# Changing an antibody Fv against cytochrome c oxidase assembly factor 6

The target is cytochrome c oxidase assembly factor 6 from Lipomyces.

Target sequence: MAKLHSSEREDTQVVTRSEREKCWIARDKYFACLDKNRIMSVANQDSSMCANERSDVDSLCRQSWVDYFIQRRERNLQIDAMKRFRTQQAYDELEARESASREELRNKFVKR

Starting Fv, numbered sequentially along each chain: VH: EVQLQQSGPVLVKPGASVKISCKASGYDFTDDAMHWVRQSNGKSLEWIGRIHPYYDVASYKHNFKDKASLTVDKSSSTAYMELHSLTSEDSAVYYCARGNYDYWGQGTTLTVSS VL: QAVVTQESALTTSPGETVTLTCRSSTGAVTTSNIANWVQEKPDHLFTGLIAGTSNRLPGVPARFSGSLIGDKAALTITGAQTEDEAIYFCALGYRGPWVFGGGTKLTVL

Co-folded model of the target and the binder:
Amino acid sequence: MAKLHSSEREDTQVVTRSEREKCWIARDKYFACLDKNRIMSVANQDSSMCANERSDVDSLCRQSWVDYFIQRRERNLQIDAMKRFRTQQAYDELEARESASREELRNKFVKR
Amino acid sequence: EVQLQQSGPVLVKPGASVKISCKASGYDFTDDAMHWVRQSNGKSLEWIGRIHPYYDVASYKHNFKDKASLTVDKSSSTAYMELHSLTSEDSAVYYCARGNYDYWGQGTTLTVSS
Amino acid sequence: QAVVTQESALTTSPGETVTLTCRSSTGAVTTSNIANWVQEKPDHLFTGLIAGTSNRLPGVPARFSGSLIGDKAALTITGAQTEDEAIYFCALGYRGPWVFGGGTKLTVL
Repeated sequence: MAKLHSSEREDTQVVTRSEREKCWIARDKYFACLDKNRIMSVANQDSSMCANERSDVDSLCRQSWVDYFIQRRERNLQIDAMKRFRTQQAYDELEARESASREELRNKFVKR
Repeated sequence: EVQLQQSGPVLVKPGASVKISCKASGYDFTDDAMHWVRQSNGKSLEWIGRIHPYYDVASYKHNFKDKASLTVDKSSSTAYMELHSLTSEDSAVYYCARGNYDYWGQGTTLTVSS
Repeated sequence: QAVVTQESALTTSPGETVTLTCRSSTGAVTTSNIANWVQEKPDHLFTGLIAGTSNRLPGVPARFSGSLIGDKAALTITGAQTEDEAIYFCALGYRGPWVFGGGTKLTVL
């Protein structure tokens, strides 16, 4: 009986390896659901699409860990978005230079 | 197609223990948690706890942690709730409900009479 | 300790739009509170309507919708029908434990 469940959740209790691993599995399933639905922030009402997975996380993980995991995911997504923005900005600048060079060459051709 | 079939009504004396079953069919039993809820005198619902068959982990509302014990038998797709040290205040209809509260068992009436 | 409050009774007419609300004593209802709506019809027939604030469950008629309105969870029935006469329960998750509201008796006249 005692080996089958936890009767309460407290942030000060010792956590077994098995309990930690179950928490991580539930977390990964929740984040996979958020990723599939392209949800960046859990404060967005669209995150409710993953409510079943969130309920498992809330039951299997310490609350402080849930808050940490969510904050870390959101920070990482923000970093990735900034990287993609900078890459797109660099590509747009290169294409603008190439377009200007084609225009300059065309203008020389027309003056003749 | 999803069905939750509960065991039949129970009449017991104070101090007894009972075990209520909830047999699931029509879905993969390990995909969803199973909640247990009671309704006294046809009034508001009171959440007792949940157990997730995949993780084999139960959690309880604080006031039920010493009253109820939740288990599962994956081979029979059956969830169980054992209630201990029964008093007349435990007389109610007890329900199992799937994780989203989407499907409910038919209810098990527990009468504890002195 | 958390108390979930619902209107005790509401009356509407066929074709009207009615909104039921669900308030938490601990503060505003957010996506961190997993808000579910359940319908009870006579002879203890319980079925789920909405999971996770706004996700209509399979087989539930499109006239049922869930949302957050201000600090509350809300269930809206757009174009109520006579078969919608029932008791409606709200359940809020509090990072694990769940609390049910007292239920709203909806009468459709």

All structures and binding outcomes here are computed, not measured.

## Design 1: VL R95N

VL R95, in CDR-L3, lies against target Q63 and forms a salt bridge with target D67. Relative to the starting Fv, our reference, R95N makes the antibody a far poorer predicted binder. The variant cannot be placed reliably on the target. Asparagine lacks arginine's reach and charge, but this result cannot separate the loss of arginine from a poor fit of asparagine.

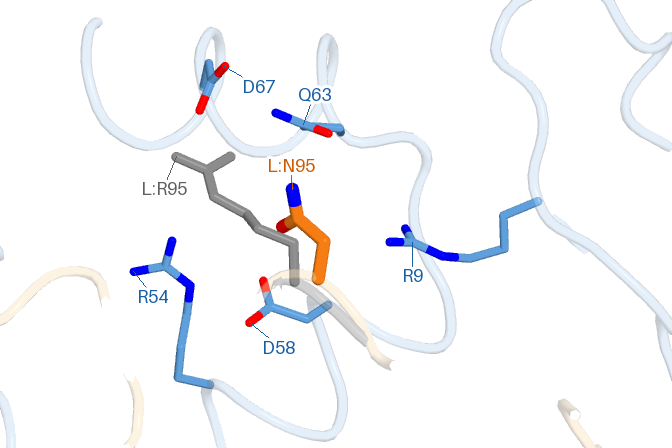
VL R95N overlaid on the reference pose, with the old side chain gray, the new one orange, and target residues including R54, Q63 and D67 blue. The close-ups each come from a single predicted structure, whose polar contacts are dashed; some don't hold up in repeat predictions, and the text doesn't count them.

## Design 2: VL G96S

The neighboring VL G96 only grazes target D58 and S59. G96S pushes predicted binding downward. Serine grazes the same residues, so the contacts do not explain the loss; the loop may need glycine's backbone freedom.

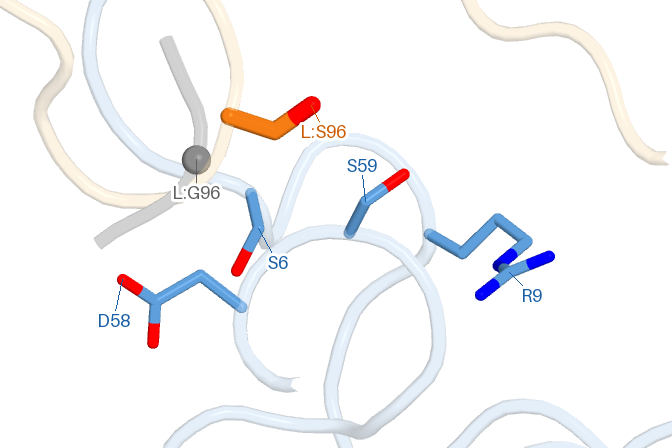
VL G96S with target S6, R9, D58 and S59.

## Design 3: VH Y55A

In CDR-H2, VH Y55 rests on target K22, I25, A26 and L60, and its backbone hydrogen-bonds to K22. Swap in alanine and the Fv ends up a much weaker predicted binder, with no dependable binding orientation. A methyl group probably cannot cover this largely nonpolar helical patch as tyrosine does.

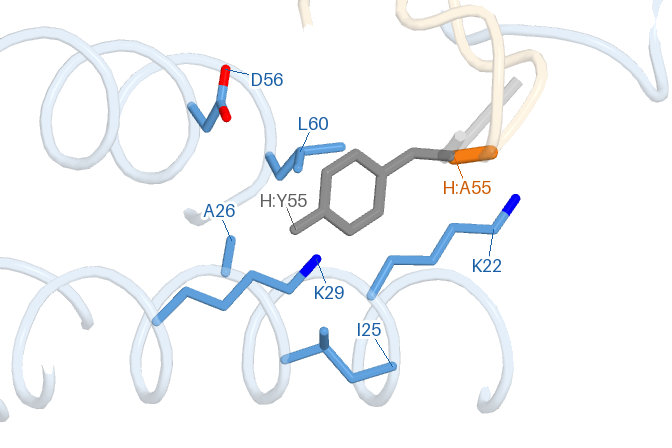
VH Y55A overlaid on the reference pose, near target K22, I25, A26 and L60.

## Design 4: VL N55H

VL N55, in CDR-L2, sits against target S48. When N55H is introduced into the reference, predicted binding improves. Histidine meets the same serine, so no new partner explains the gain, although its flat ring may offer a better packing surface than the amide. This design becomes the reference.

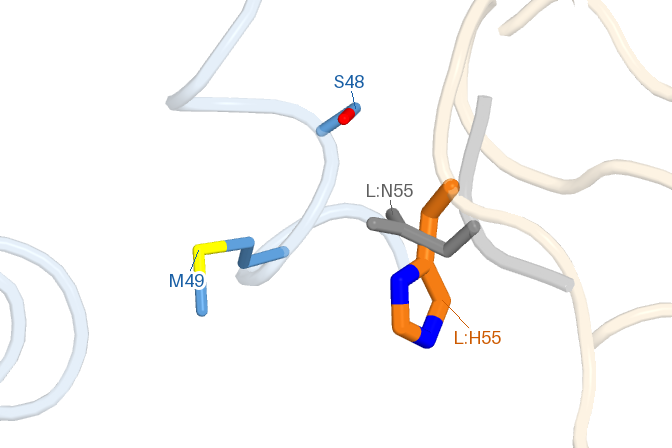
VL N55H with target S48 and M49.

## Design 5: VH Y54H and Y55M

In CDR-H2, VH Y54 lightly brushes target K29, while VH Y55 covers target K22, I25, A26 and L60. The variant with Y54H and Y55M is predicted to bind far less strongly than the reference. No trustworthy complex emerges. Exchanging a broad ring for flexible methionine is a plausible cause, but the two changes cannot be judged separately.

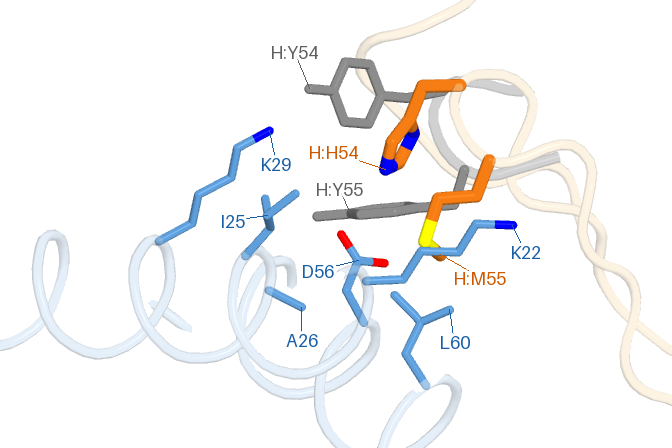
VH Y54H and Y55M overlaid on the reference pose, near target K22, I25, K29 and L60.

## Design 6: VL G52A

VL G52, in CDR-L2, is just within reach of target S48 and A51. Relative to the reference, G52A is predicted to strongly disfavor complex formation, and the variant's placement is uncertain. There may be no room for even a methyl group, or the loop may require a backbone shape that favors glycine.

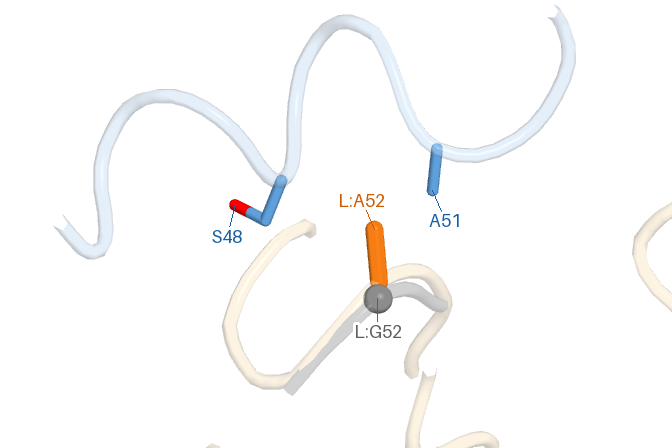
VL G52A overlaid on the reference pose, beside target S48 and A51.

## Design 7: VL G52L

The same glycine, bordering target S48 and A51, now becomes leucine. Relative to the reference, G52L makes the Fv a far poorer predicted binder, again without a reliable complex. Both small and large side chains are costly, which suggests a restriction on space or backbone geometry that extra nonpolar surface cannot offset.

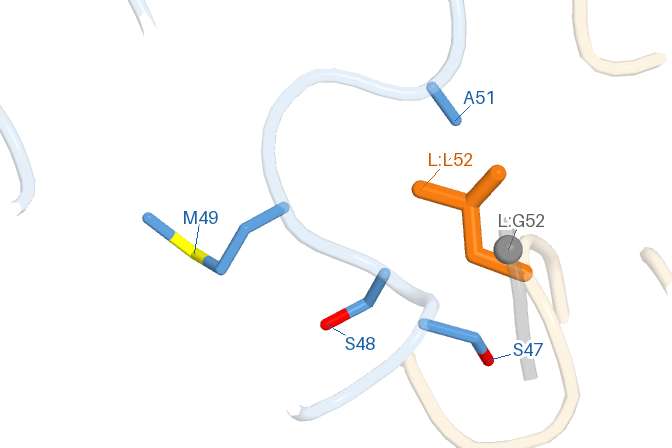
VL G52L with target S47, S48, M49 and A51.

## Design 8: VH Y55F

This change removes only the hydroxyl from the VH ring lying on target K22, I25, A26 and L60. Y55F pushes predicted binding sharply downward.

Phenylalanine keeps the packing and the backbone hydrogen bond. Elsewhere, VL S54 gains a hydrogen bond to target D46, and VL T31 stops packing against target Q45. These shifts do not readily explain so large a loss. The hydroxyl appears to matter, although its role is unclear.

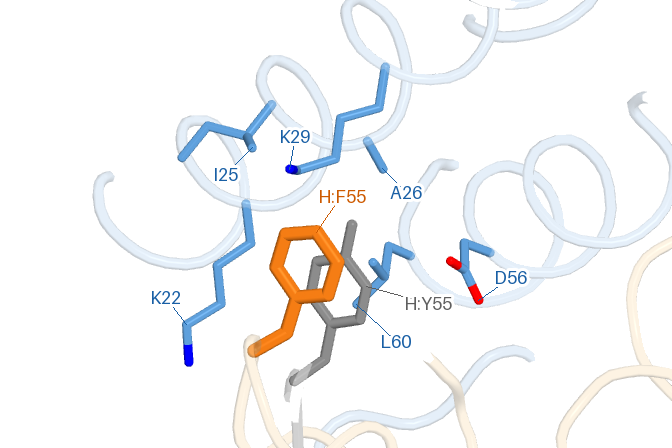
VH Y55F with target K22, I25, A26, K29, D56 and L60.

## Design 9: VH N100L

VH N100, in CDR-H3, leans on target N52. Swap in leucine and the Fv ends up a stronger predicted binder.

Leucine touches both target A51 and N52. Its nonpolar side chain probably suits the alanine methyl group, and it is easier to bury than an amide. The gain comes even though VL T31 loses its hydrogen bond to the target V42 backbone and its contact with target Q45. The reference now carries VH N100L and VL N55H.

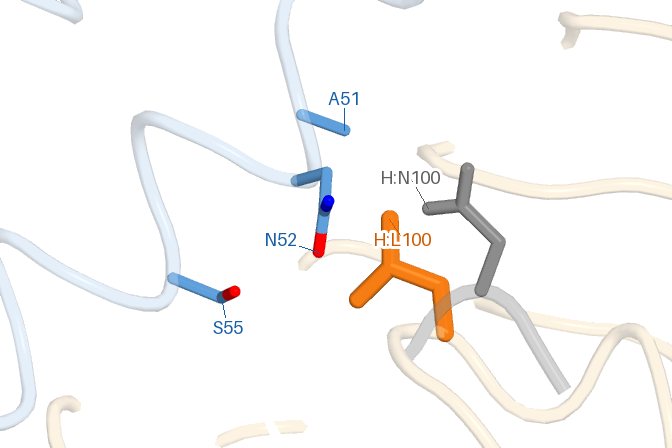
VH N100L with target A51, N52 and S55.

## Design 10: VH Y55F and G99E

VH Y55 occupies the patch around target I25 and L60, and VH G99, in CDR-H3, skims target N52. When Y55F and G99E are introduced together, predicted binding is greatly weakened, and no clear binding geometry remains. Y55F was already damaging alone, so the effect of adding glutamate's bulk and charge is unresolved.

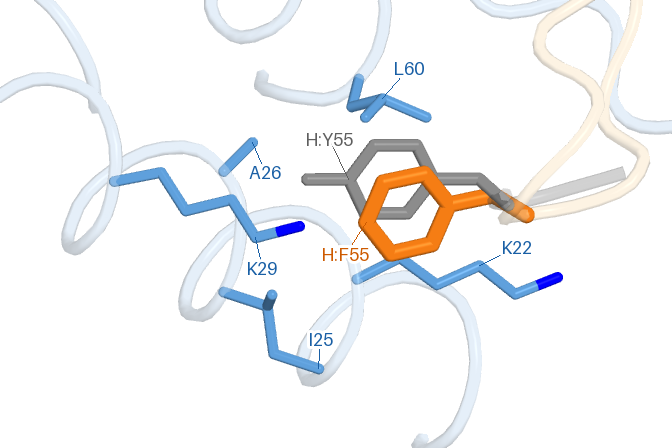
VH Y55F overlaid on the reference pose, near target K22, I25, A26 and L60.

## Design 11: VH Y55S

Serine retains a hydroxyl but removes the ring that contacts target K22, I25, A26 and L60. The Y55S variant is expected to bind much less strongly than the reference, and its contacts cannot be assigned reliably. Taken with Y55F, this suggests that neither a ring nor a hydroxyl suffices alone.

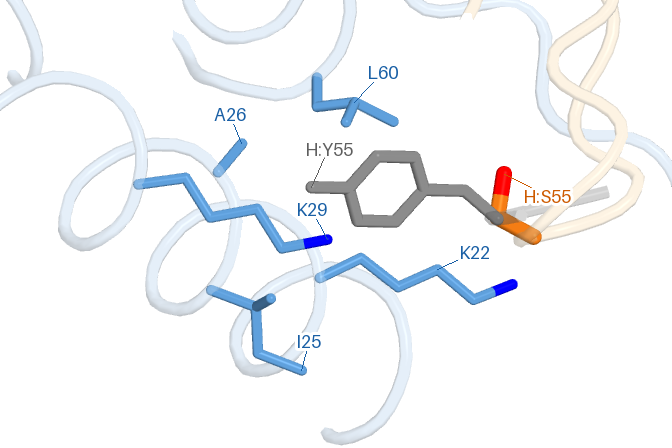
VH Y55S overlaid on the reference pose, beside target K22, I25, A26 and L60.

## Design 12: VL I34S

VL I34, in CDR-L1, presses against target R54 and S55. Relative to the reference, I34S is predicted to disfavor complex formation.

Serine gives up that packing and only brushes target A51. VL T31 recovers its contacts with target V42 and Q45, while VL H55 loses a contact it makes with target M49 in the reference. Isoleucine's branched hydrocarbon probably fills a space against the helix that serine leaves open.

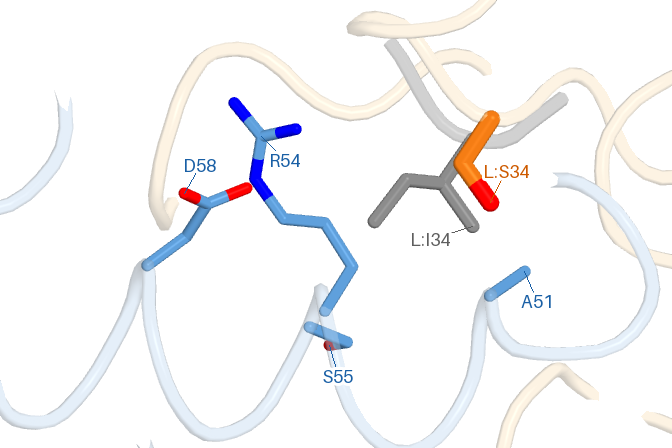
VL I34S with target A51, R54, S55 and D58.

## Design 13: VL R95G and P97I

In the reference, VL R95 contacts target Q63 and pairs with target D67, but also lies near the positive target R54. VL P97, in the same loop, touches target S7. Together, R95G and P97I make the Fv a better predicted binder.

Glycine only skims target D58 and Q63, and isoleucine has no consistent target partner. VL T31 and S54 gain hydrogen bonds to the backbones of target V42 and Q45, respectively, while VL H55 loses its contact with target M49.

The salt bridge is evidently dispensable in this setting. Relief of charge repulsion may help, but R95N also removed the charge and fared badly, so a changed loop shape may be involved. Neither change can be credited alone, and both enter the reference.

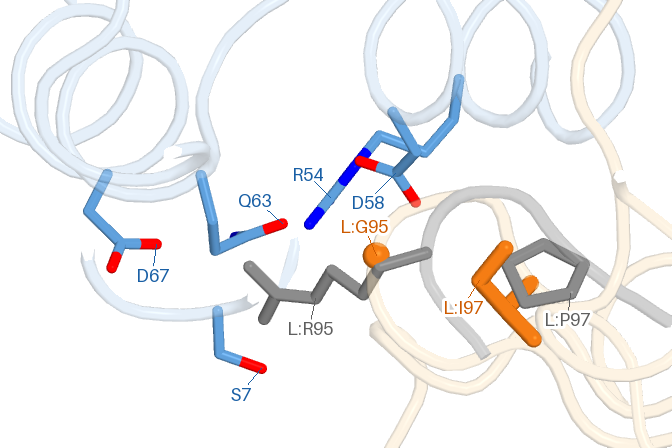
VL R95G and P97I with target S7, R54, D58, Q63 and D67.

## Design 14: VL T31V and W98Y

VL T31, in CDR-L1, hydrogen-bonds to the target V42 backbone and rests on target Q45. VL W98, in CDR-L3, makes glancing contact with target S55. Together, T31V and W98Y push predicted binding downward.

Valine keeps the packing but has no hydroxyl for the hydrogen bond, and tyrosine still grazes target S55. The VL G52 backbone gains a hydrogen bond to target S48. The lost threonine bond is a plausible cause, although the smaller ring at VL 98 may also contribute.

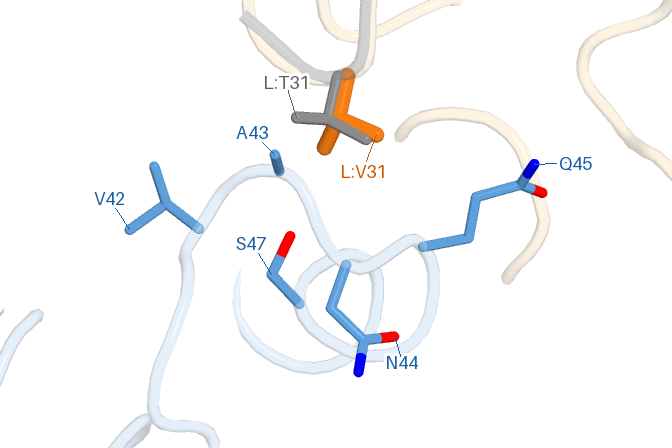
VL T31V with target V42, A43, N44, Q45 and S47.

## Design 15: VH Y55M and VL G95F

VH Y55 lies across target K22, I25, A26 and L60, whereas VL G95 scarcely reaches target D58 and Q63. Swap in methionine and phenylalanine, respectively, and the Fv ends up a far weaker predicted binder, with no convincing placement. Losing tyrosine fits the earlier pattern, but phenylalanine could also crowd or reshape CDR-L3.

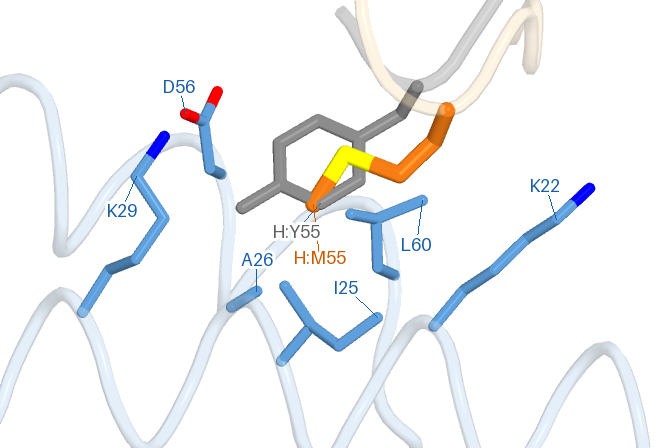
VH Y55M with target K22, I25, A26 and L60.

## Design 16: VH Y54R

In the reference, VH Y54 lightly touches target I25 and K29. When Y54R is introduced, predicted binding is greatly weakened. Arginine places its positive charge close to that of target K29, making repulsion a likely cause. Even a position with little direct contact can be sensitive to charge.

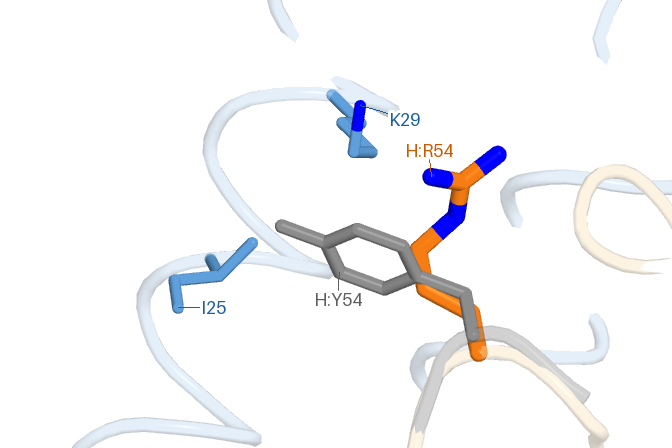
VH Y54R with target I25 and K29.

## The resulting Fv and the target's preferences

Design 13 is the best overall and is predicted to bind far better than the starting Fv. It carries VH N100L with VL N55H, R95G and P97I, and its interface is modelled with confidence.

Final sequence: VH: EVQLQQSGPVLVKPGASVKISCKASGYDFTDDAMHWVRQSNGKSLEWIGRIHPYYDVASYKHNFKDKASLTVDKSSSTAYMELHSLTSEDSAVYYCARGLYDYWGQGTTLTVSS VL: QAVVTQESALTTSPGETVTLTCRSSTGAVTTSNIANWVQEKPDHLFTGLIAGTSHRLPGVPARFSGSLIGDKAALTITGAQTEDEAIYFCALGYGGIWVFGGGTKLTVL

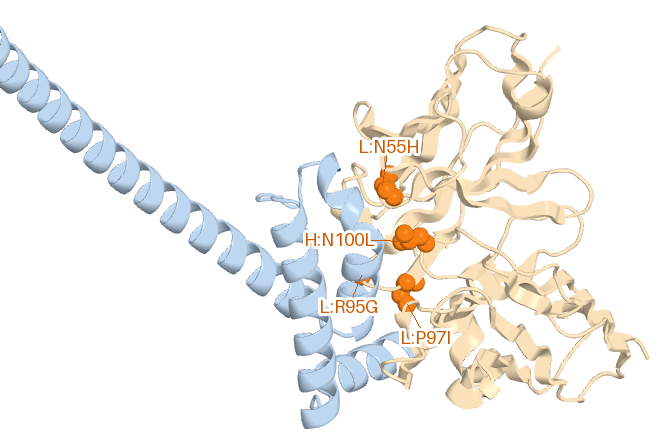
The whole final complex, with the target pale blue, the Fv pale orange and side chains that differ from the start as orange spheres.

On VH, the predictions favor tyrosine at position 55, covering target K22, I25, A26 and L60 with VH V57 alongside. They also favor nonpolar leucine at VH 100, against target A51 and N52. Polar contacts, untested by any change, join VH D32 to target N52 and VH R50 and H52 to target D56.

On VL, they favor isoleucine at 34 against target R54 and S55, glycine at 52, and histidine at 55 against target S48. Glycine at VL 95 and isoleucine at VL 97 are supported as a pair. A hydroxyl at VL 31, bonding to the target V42 backbone, is probably useful.

The predictions argue against replacing VH Y55, even with phenylalanine, adding side chains at VL G52 or G96, shrinking VL I34 to serine, putting asparagine at VL 95, or bringing a positive charge near target K29.